The target was a BrnT family toxin from Sphaerochaeta, with the sequence: MYTWDPEKSKKNKKKHGFSFEDIADVFDDPNLLDWADWEHSTLEETRYQCIGRHGIYLVIMIAYTDRNGVIRIISAREASPREKKAYYEYEEKRR

The starting binder was a nanobody (VHH), numbered here sequentially rather than by an antibody scheme: QVQLQESGGGLVQAGGSLRLSCTTSGLPASRLTVSWFRQAPGEEREFVGAINGAFGRTDYADSVKGRFTISRDNAKNTFYLQMNSLKTEDTAVYYCAARGGPISYDEEDYDYWGQGTQVTVSS

Computed backbone of the complex, before any changes:
Amino acid sequence: MYTWDPEKSKKNKKKHGFSFEDIADVFDDPNLLDWADWEHSTLEETRYQCIGRHGIYLVIMIAYTDRNGVIRIISAREASPREKKAYYEYEEKRR
Amino acid sequence: QVQLQESGGGLVQAGGSLRLSCTTSGLPASRLTVSWFRQAPGEEREFVGAINGAFGRTDYADSVKGRFTISRDNAKNTFYLQMNSLKTEDTAVYYCAARGGPISYDEEDYDYWGQGTQVTVSS
């Protein structure tokens, strides 16, 4: 179950070429590389980041929170070269 | 500032078991990625395995896969390395290391380190 701010999703599509709905399938990646983002977390709410595939060729970085089992997508962009390297190493080790 | 403290090292016979602990402070364990590294005398430090505290996802070096298990108890801010079926080549100083990013296999990506705990496996 996913949720997001509709205005942020529209801005994301304008800026990066995909809405949050377009890339929500990233969370279904069996090789999803995820972690807590301690720098942007508060005492009351932990923020998370993940890197995963959308289709064969896109590797997407998503920032999100988890509210009672519902993932709230905050932002999504194509992963940086360094982030892609981390994802590919993780994916390779898990084969 | 994150601080790590290992415990549980010691002498054990081949085929035996040990459990190492890594207690964290400064941040909740649920916000940390922790890896175990080890260094035998005269060798370079090598990756053993990792866990993210948030989701409990793990990965292991091939040399320990199936024998070692990493777990965590976020309520105790502690990570564990359960070592079973120990071999003499597992003799090393074991270190826990922490970072605020994804699992990494490279020691230089980890910002915080424990002091190390000696594990000696006798034949």

All structures and effects described here were computed predictions, and none was measured in a laboratory.

The binder mutation p.Gly101Leu, in CDR3, was computed to be highly unfavorable relative to the starting design. Gly101 had only grazed the target's Trp35, and with leucine the complex could not be modelled reliably. A bulky side chain probably did not fit at this point in the loop, and glycine was retained.

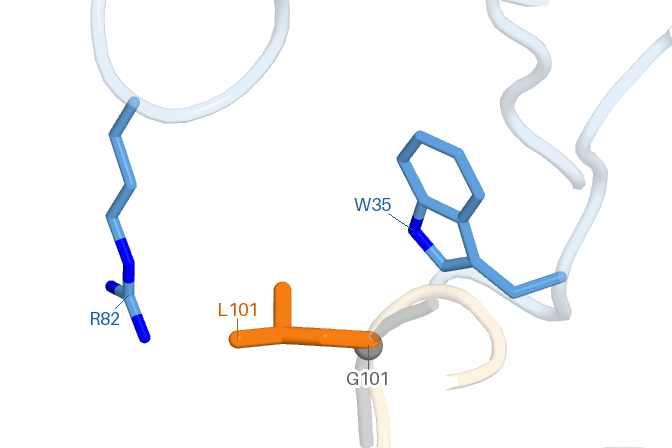
Close-up of p.Gly101Leu, with the old side chain in gray, the new one in orange and target residues Trp35 and Arg82 in blue. Throughout, dashed lines are the polar contacts of just the one model drawn; the text counts only contacts that most of the models share.

In CDR2, p.Arg57Phe was expected to hurt severely and was discarded. Arg57 had rested against Asp34, on a target strand, and formed a salt bridge with it. Phenylalanine offered no positive charge to that carboxylate, which may explain why the mutant had no dependable placement.

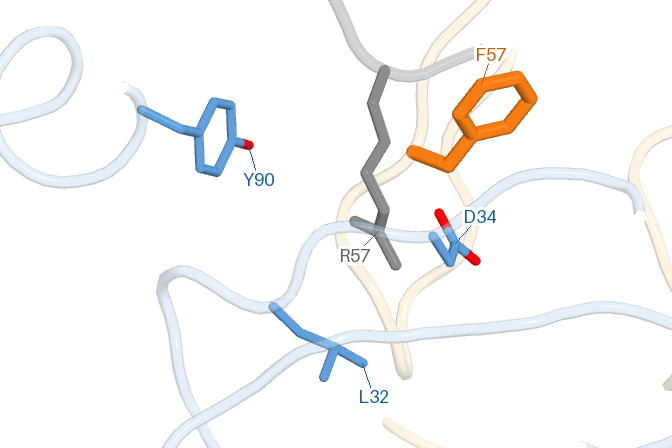
The p.Arg57Phe mutation beside target residues Leu32, Asp34 and Tyr90.

The CDR1 mutation p.Leu27Arg was expected to help, and this mutant became the running best. Both leucine and arginine lay against Trp38 in a target helix, so the contacts alone did not explain the gain. A cation–π interaction between the guanidinium group and the indole ring was one possibility.

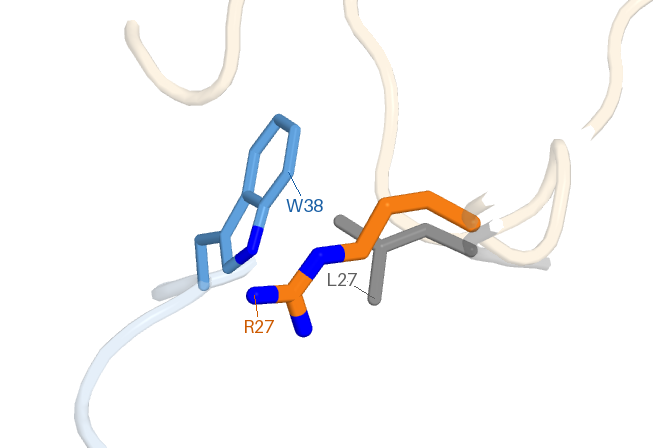
View of p.Leu27Arg with the target's Trp38.

On this background, p.Pro102Leu in CDR3 was computed to be strongly unfavorable and was dropped. Proline had contacted the target strand residues Leu33 and Trp35, whereas the leucine mutant could not be positioned with any certainty. Hydrophobicity alone was apparently insufficient, and leucine may have removed proline's backbone restraint without offering a compensating fit.

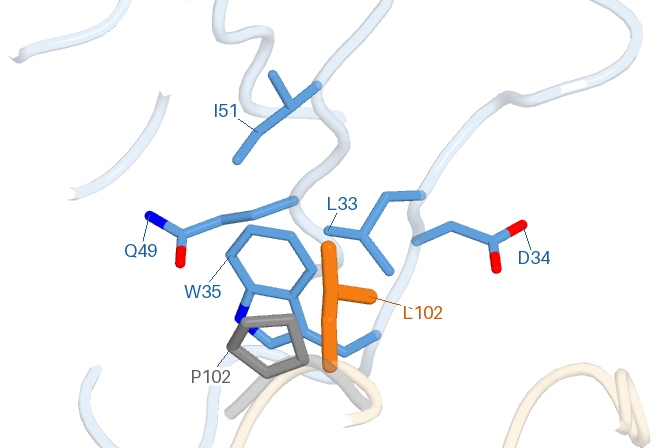
The p.Pro102Leu mutant laid onto the earlier design's pose, with target residues Leu33, Asp34, Trp35, Gln49 and Ile51.

No appreciable change was predicted for p.Tyr112Phe in CDR3, so the running best kept tyrosine. Either ring leaned on the target's Trp38, suggesting that the hydroxyl group contributed little.

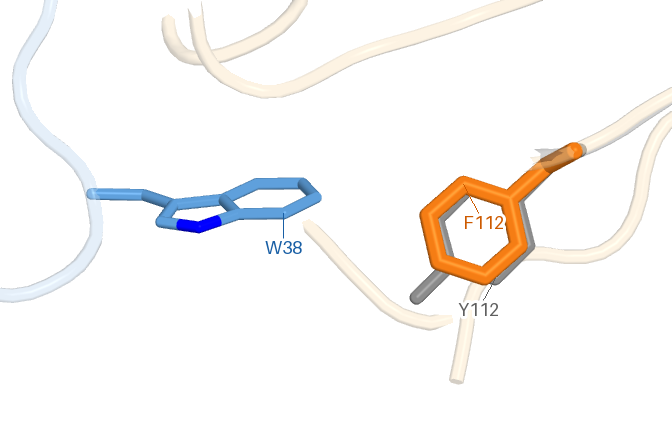
Close-up of p.Tyr112Phe and target residue Trp38.

The CDR2 mutation p.Phe55Thr was expected to hurt greatly and was not kept. Phe55 had covered Asp34, Trp35 and Tyr48 on the target's strands, and no trustworthy arrangement emerged without it. The small, polar threonine probably could not replace a broad ring against this partly aromatic surface.

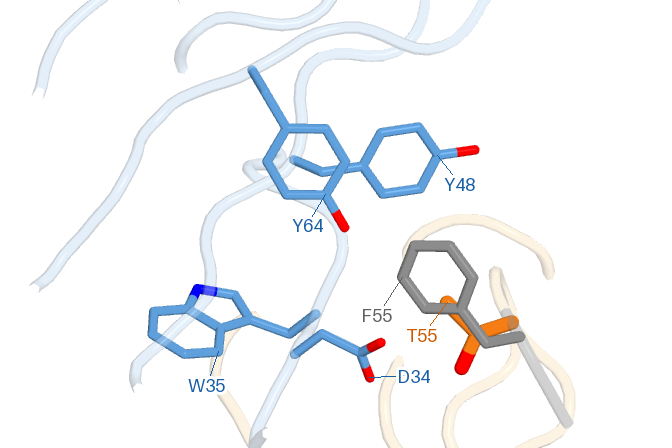
The p.Phe55Thr mutation with target residues Asp34, Trp35, Tyr48 and Tyr64.

In CDR1, p.Arg31Phe was computed to be highly favorable and joined p.Leu27Arg in the running best. Arg31 had touched the target's Ala36 and Ser41 and hydrogen-bonded to Thr46 and the backbone of Thr42. Phenylalanine gave up those bonds but nestled among target residues Ala36, Asp37, Trp38, Ser41 and Thr46. The target's Trp38 also gained binder Pro28 as a neighbor, while losing binder Val2, Leu32 and Tyr112. A flat ring seemed to suit this site better than a flexible, charged chain, although the surrounding rearrangement may have contributed.

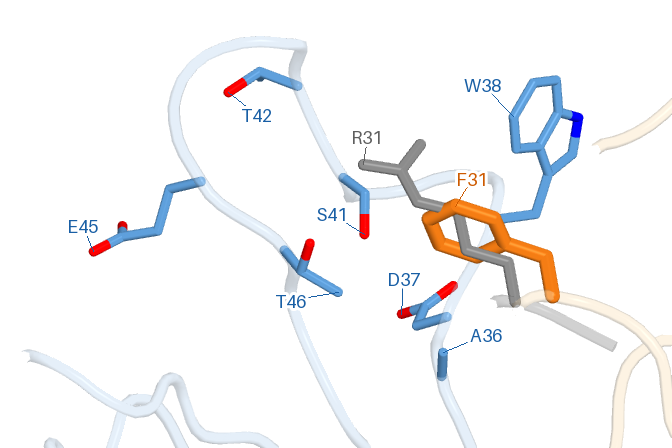
View of p.Arg31Phe among target residues Ala36, Asp37, Trp38, Ser41, Thr42, Glu45 and Thr46.

A large unfavorable effect was computed for p.Phe55Glu in CDR2, which left the running best unchanged. The ring's contacts with target Asp34, Trp35 and Tyr48 gave way to a negative charge close to Asp34. Binder Ala54 took up contact with those same residues, while binder Arg57 lost its packing against Asp34. Charge repulsion probably played a part, but the earlier threonine result suggested that losing the ring was costly in itself.

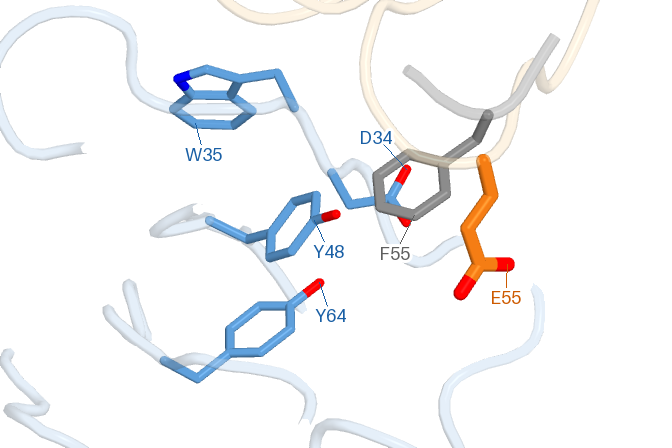
Close-up of p.Phe55Glu with the target's Asp34, Trp35, Tyr48 and Tyr64.

The CDR3 mutation p.Pro102Trp was expected to help and was carried forward. Tryptophan preserved proline's contacts with target Leu33 and Trp35 and also reached Arg82, Glu83 and Ala86 on a target helix. Binder Arg57 no longer packed against the target's Asp34, although their salt bridge remained. By spanning strand and helix, the large indole plausibly repaid the loss of proline in a way that leucine had not.

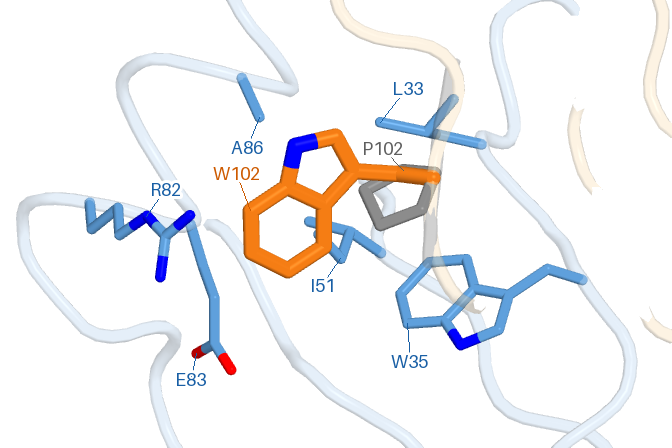
The p.Pro102Trp mutation with target residues Leu33, Trp35, Ile51, Arg82, Glu83 and Ala86.

Against the new running best, p.Gly100Leu in CDR3 was computed to be neutral and was not adopted. Glycine had made only marginal contact with target Trp35 and Ala36, whereas leucine reached Trp38. This position evidently had room for a side chain, but the added contact brought no predicted benefit.

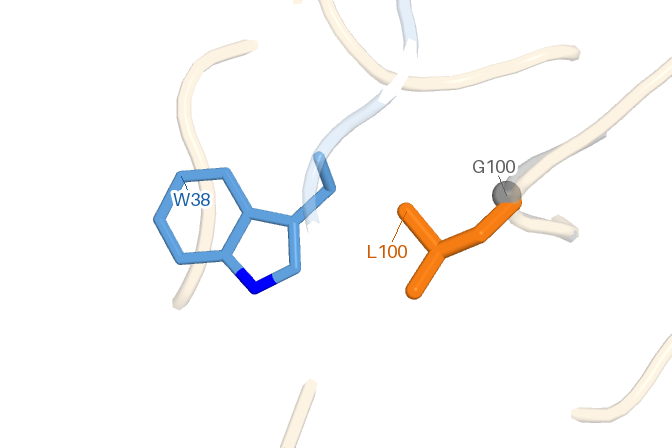
View of p.Gly100Leu beside the target's Trp38.

In CDR2, p.Asn52Arg was expected to hurt considerably, and asparagine stayed. Its hydrogen bond to the backbone of target Asp34 was replaced in the mutant by a salt bridge to Asp34 and a hydrogen bond to target Tyr90. The binder also shifted: its Phe31 lost target Ala36 and Asp37 while gaining a backbone hydrogen bond to Trp38, its Pro28 moved from target Trp38 to Leu43, and its Ser30 hydrogen-bonded to target Thr46. The longer side chain appeared to form attractive local bonds at the expense of the fit of CDR1.

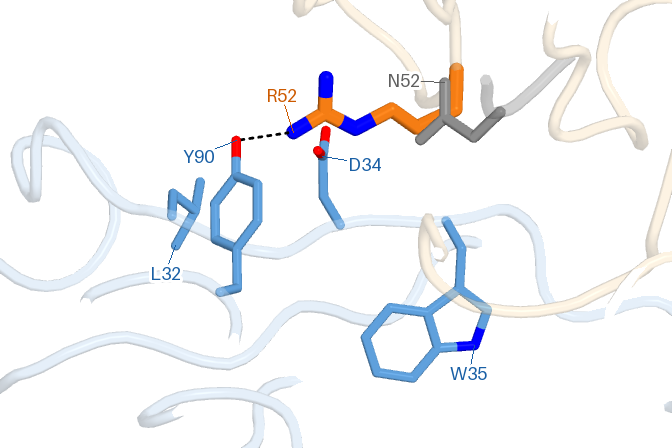
Close-up of p.Asn52Arg with target residues Leu32, Asp34, Trp35 and Tyr90.

The CDR2 mutation p.Thr58Glu was expected neither to help nor to hurt, and was left out. Threonine had scarcely reached the target's helical Arg94, while the mutant formed a backbone hydrogen bond to it. Such a bond would not require the new carboxylate, perhaps explaining why the charge added little.

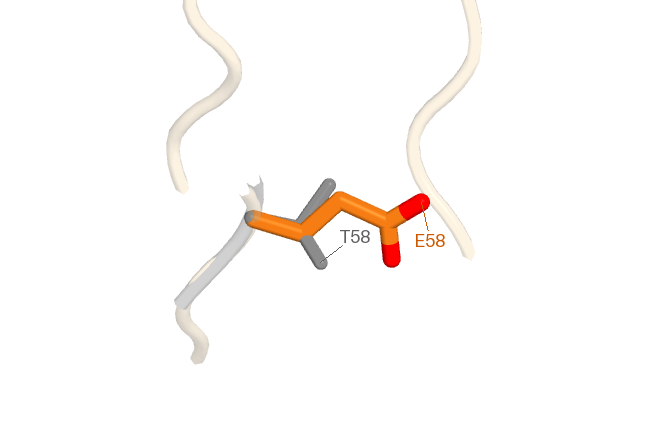
The p.Thr58Glu mutation, with no target residue near enough to be drawn.

For p.Gly101Ser in CDR3, the computed effect was negligible, and the running best kept glycine. Serine turned a glancing contact with the target's Trp35 into a closer one. Together with the leucine mutant, this suggested that position 101 needed a small residue rather than glycine specifically.

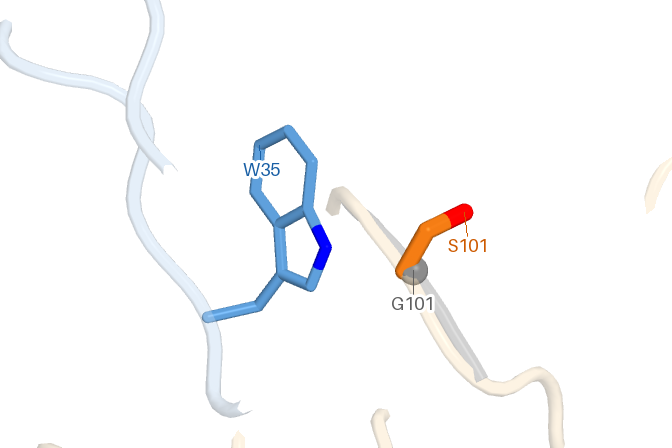
View of p.Gly101Ser and target residue Trp35.

In CDR1, p.Phe31Ile was computed to be very unfavorable and was set aside. Phenylalanine had fitted against target Ala36, Asp37, Trp38, Ser41 and Thr46, but with isoleucine the binder's placement became uncertain. The shorter, β-branched side chain was also hydrophobic, so the ring's reach and flat shape were probably what mattered.

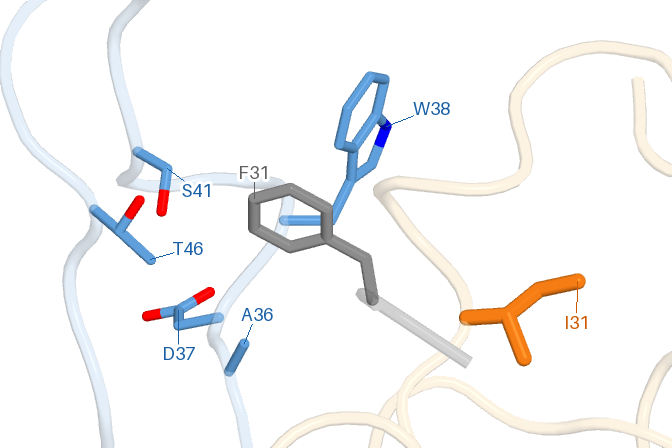
The p.Phe31Ile mutant superimposed on the earlier design's pose, with target residues Ala36, Asp37, Trp38, Ser41 and Thr46.

The CDR2 mutation p.Arg57Val was expected to hurt badly and was rejected. It removed the salt bridge to target Asp34 and yielded no convincing model of the complex. Since aromatic and small aliphatic replacements had fared alike, the lost charge pair was the likeliest common cause.

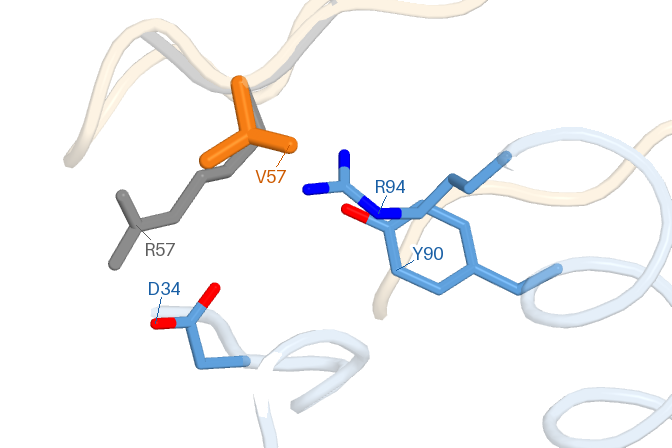
The p.Arg57Val mutant overlaid on the earlier design's pose, with the target's Asp34, Tyr90 and Arg94.

An unfavorable effect was computed for p.Trp102Tyr in CDR3, so tryptophan remained. Tyrosine still met target Leu33, Trp35 and Ala86 but no longer reached Arg82 or Glu83. A new hydrogen bond from binder Lys65 to the backbone of target Lys93 did not make up the difference. The smaller ring presumably covered too little of the helix.

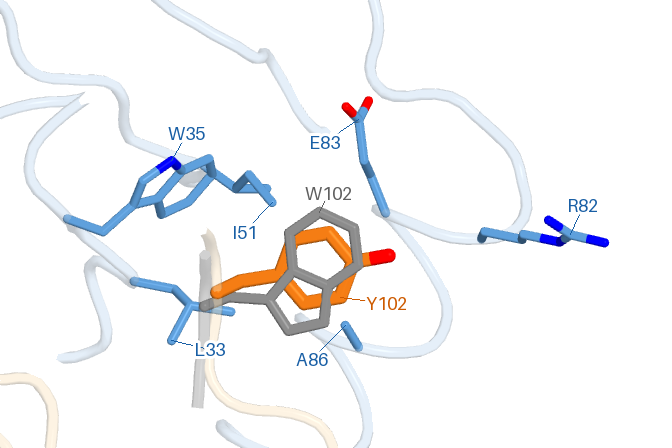
Close-up of p.Trp102Tyr with target residues Leu33, Trp35, Ile51, Arg82, Glu83 and Ala86.

In CDR2, p.Asp59Glu was expected to make essentially no difference and was not retained. Aspartate had only brushed target Tyr90, Lys93 and Arg94, whereas the longer glutamate lay against Tyr90 and Arg94 and formed a salt bridge with the latter. The contacts did not explain the lack of gain, though the cost of desolvating and ordering flexible charged groups can offset their attraction.

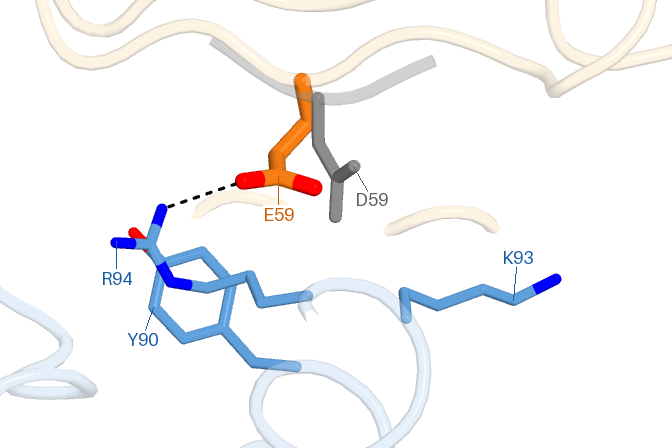
View of p.Asp59Glu with the target's Tyr90, Lys93 and Arg94.

The best design overall was p.Leu27Arg + p.Arg31Phe + p.Pro102Trp, which was computed to be far more favorable than the starting design and had a confidently predicted interface. Its sequence was: QVQLQESGGGLVQAGGSLRLSCTTSGRPASFLTVSWFRQAPGEEREFVGAINGAFGRTDYADSVKGRFTISRDNAKNTFYLQMNSLKTEDTAVYYCAARGGWISYDEEDYDYWGQGTQVTVSS

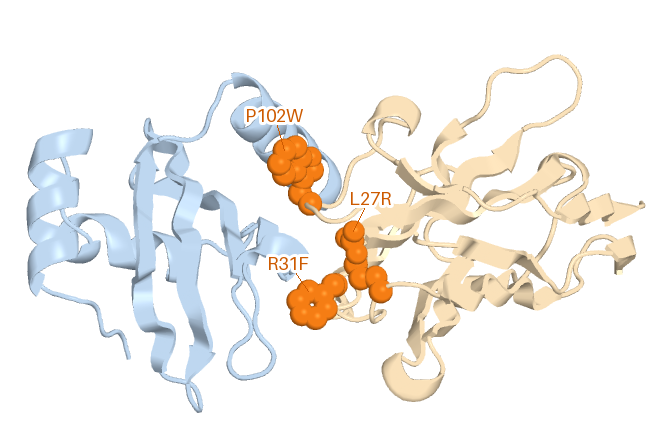
The whole final complex, with the target in pale blue, the binder in pale orange and the side chains that differ from the start as orange spheres.

Taken together, the predictions favored a binder with aromatic side chains in all three CDRs: Phe31 against the target's Ala36 to Trp38, Ser41 and Thr46; Phe55 over its Asp34, Trp35 and Tyr48; and Trp102 bridging its Leu33 and Trp35 to the helix bearing Arg82. At the target's Asp34, they favored binder Arg57 as a partner for the charge and binder Asn52 as a compact hydrogen-bonding partner for the backbone. Arginine was preferred to leucine at binder position 27, beside target Trp38. Binder Tyr105 contacted target Glu89, Tyr90 and Lys93 in both the starting and final designs, but its importance was not tested.

The predictions disfavored trading the binder's rings at positions 31, 55 and 102 for the smaller side chains tried, placing an acid at 55 near target Asp34, removing the positive charge at 57, or adding bulk at 52 or 101. Extra contacts from binder positions 58, 59 and 100 were tolerated but brought no computed gain. What the predictions favored most was well-fitting aromatic surface, with the polar contacts to the target's Asp34 left intact.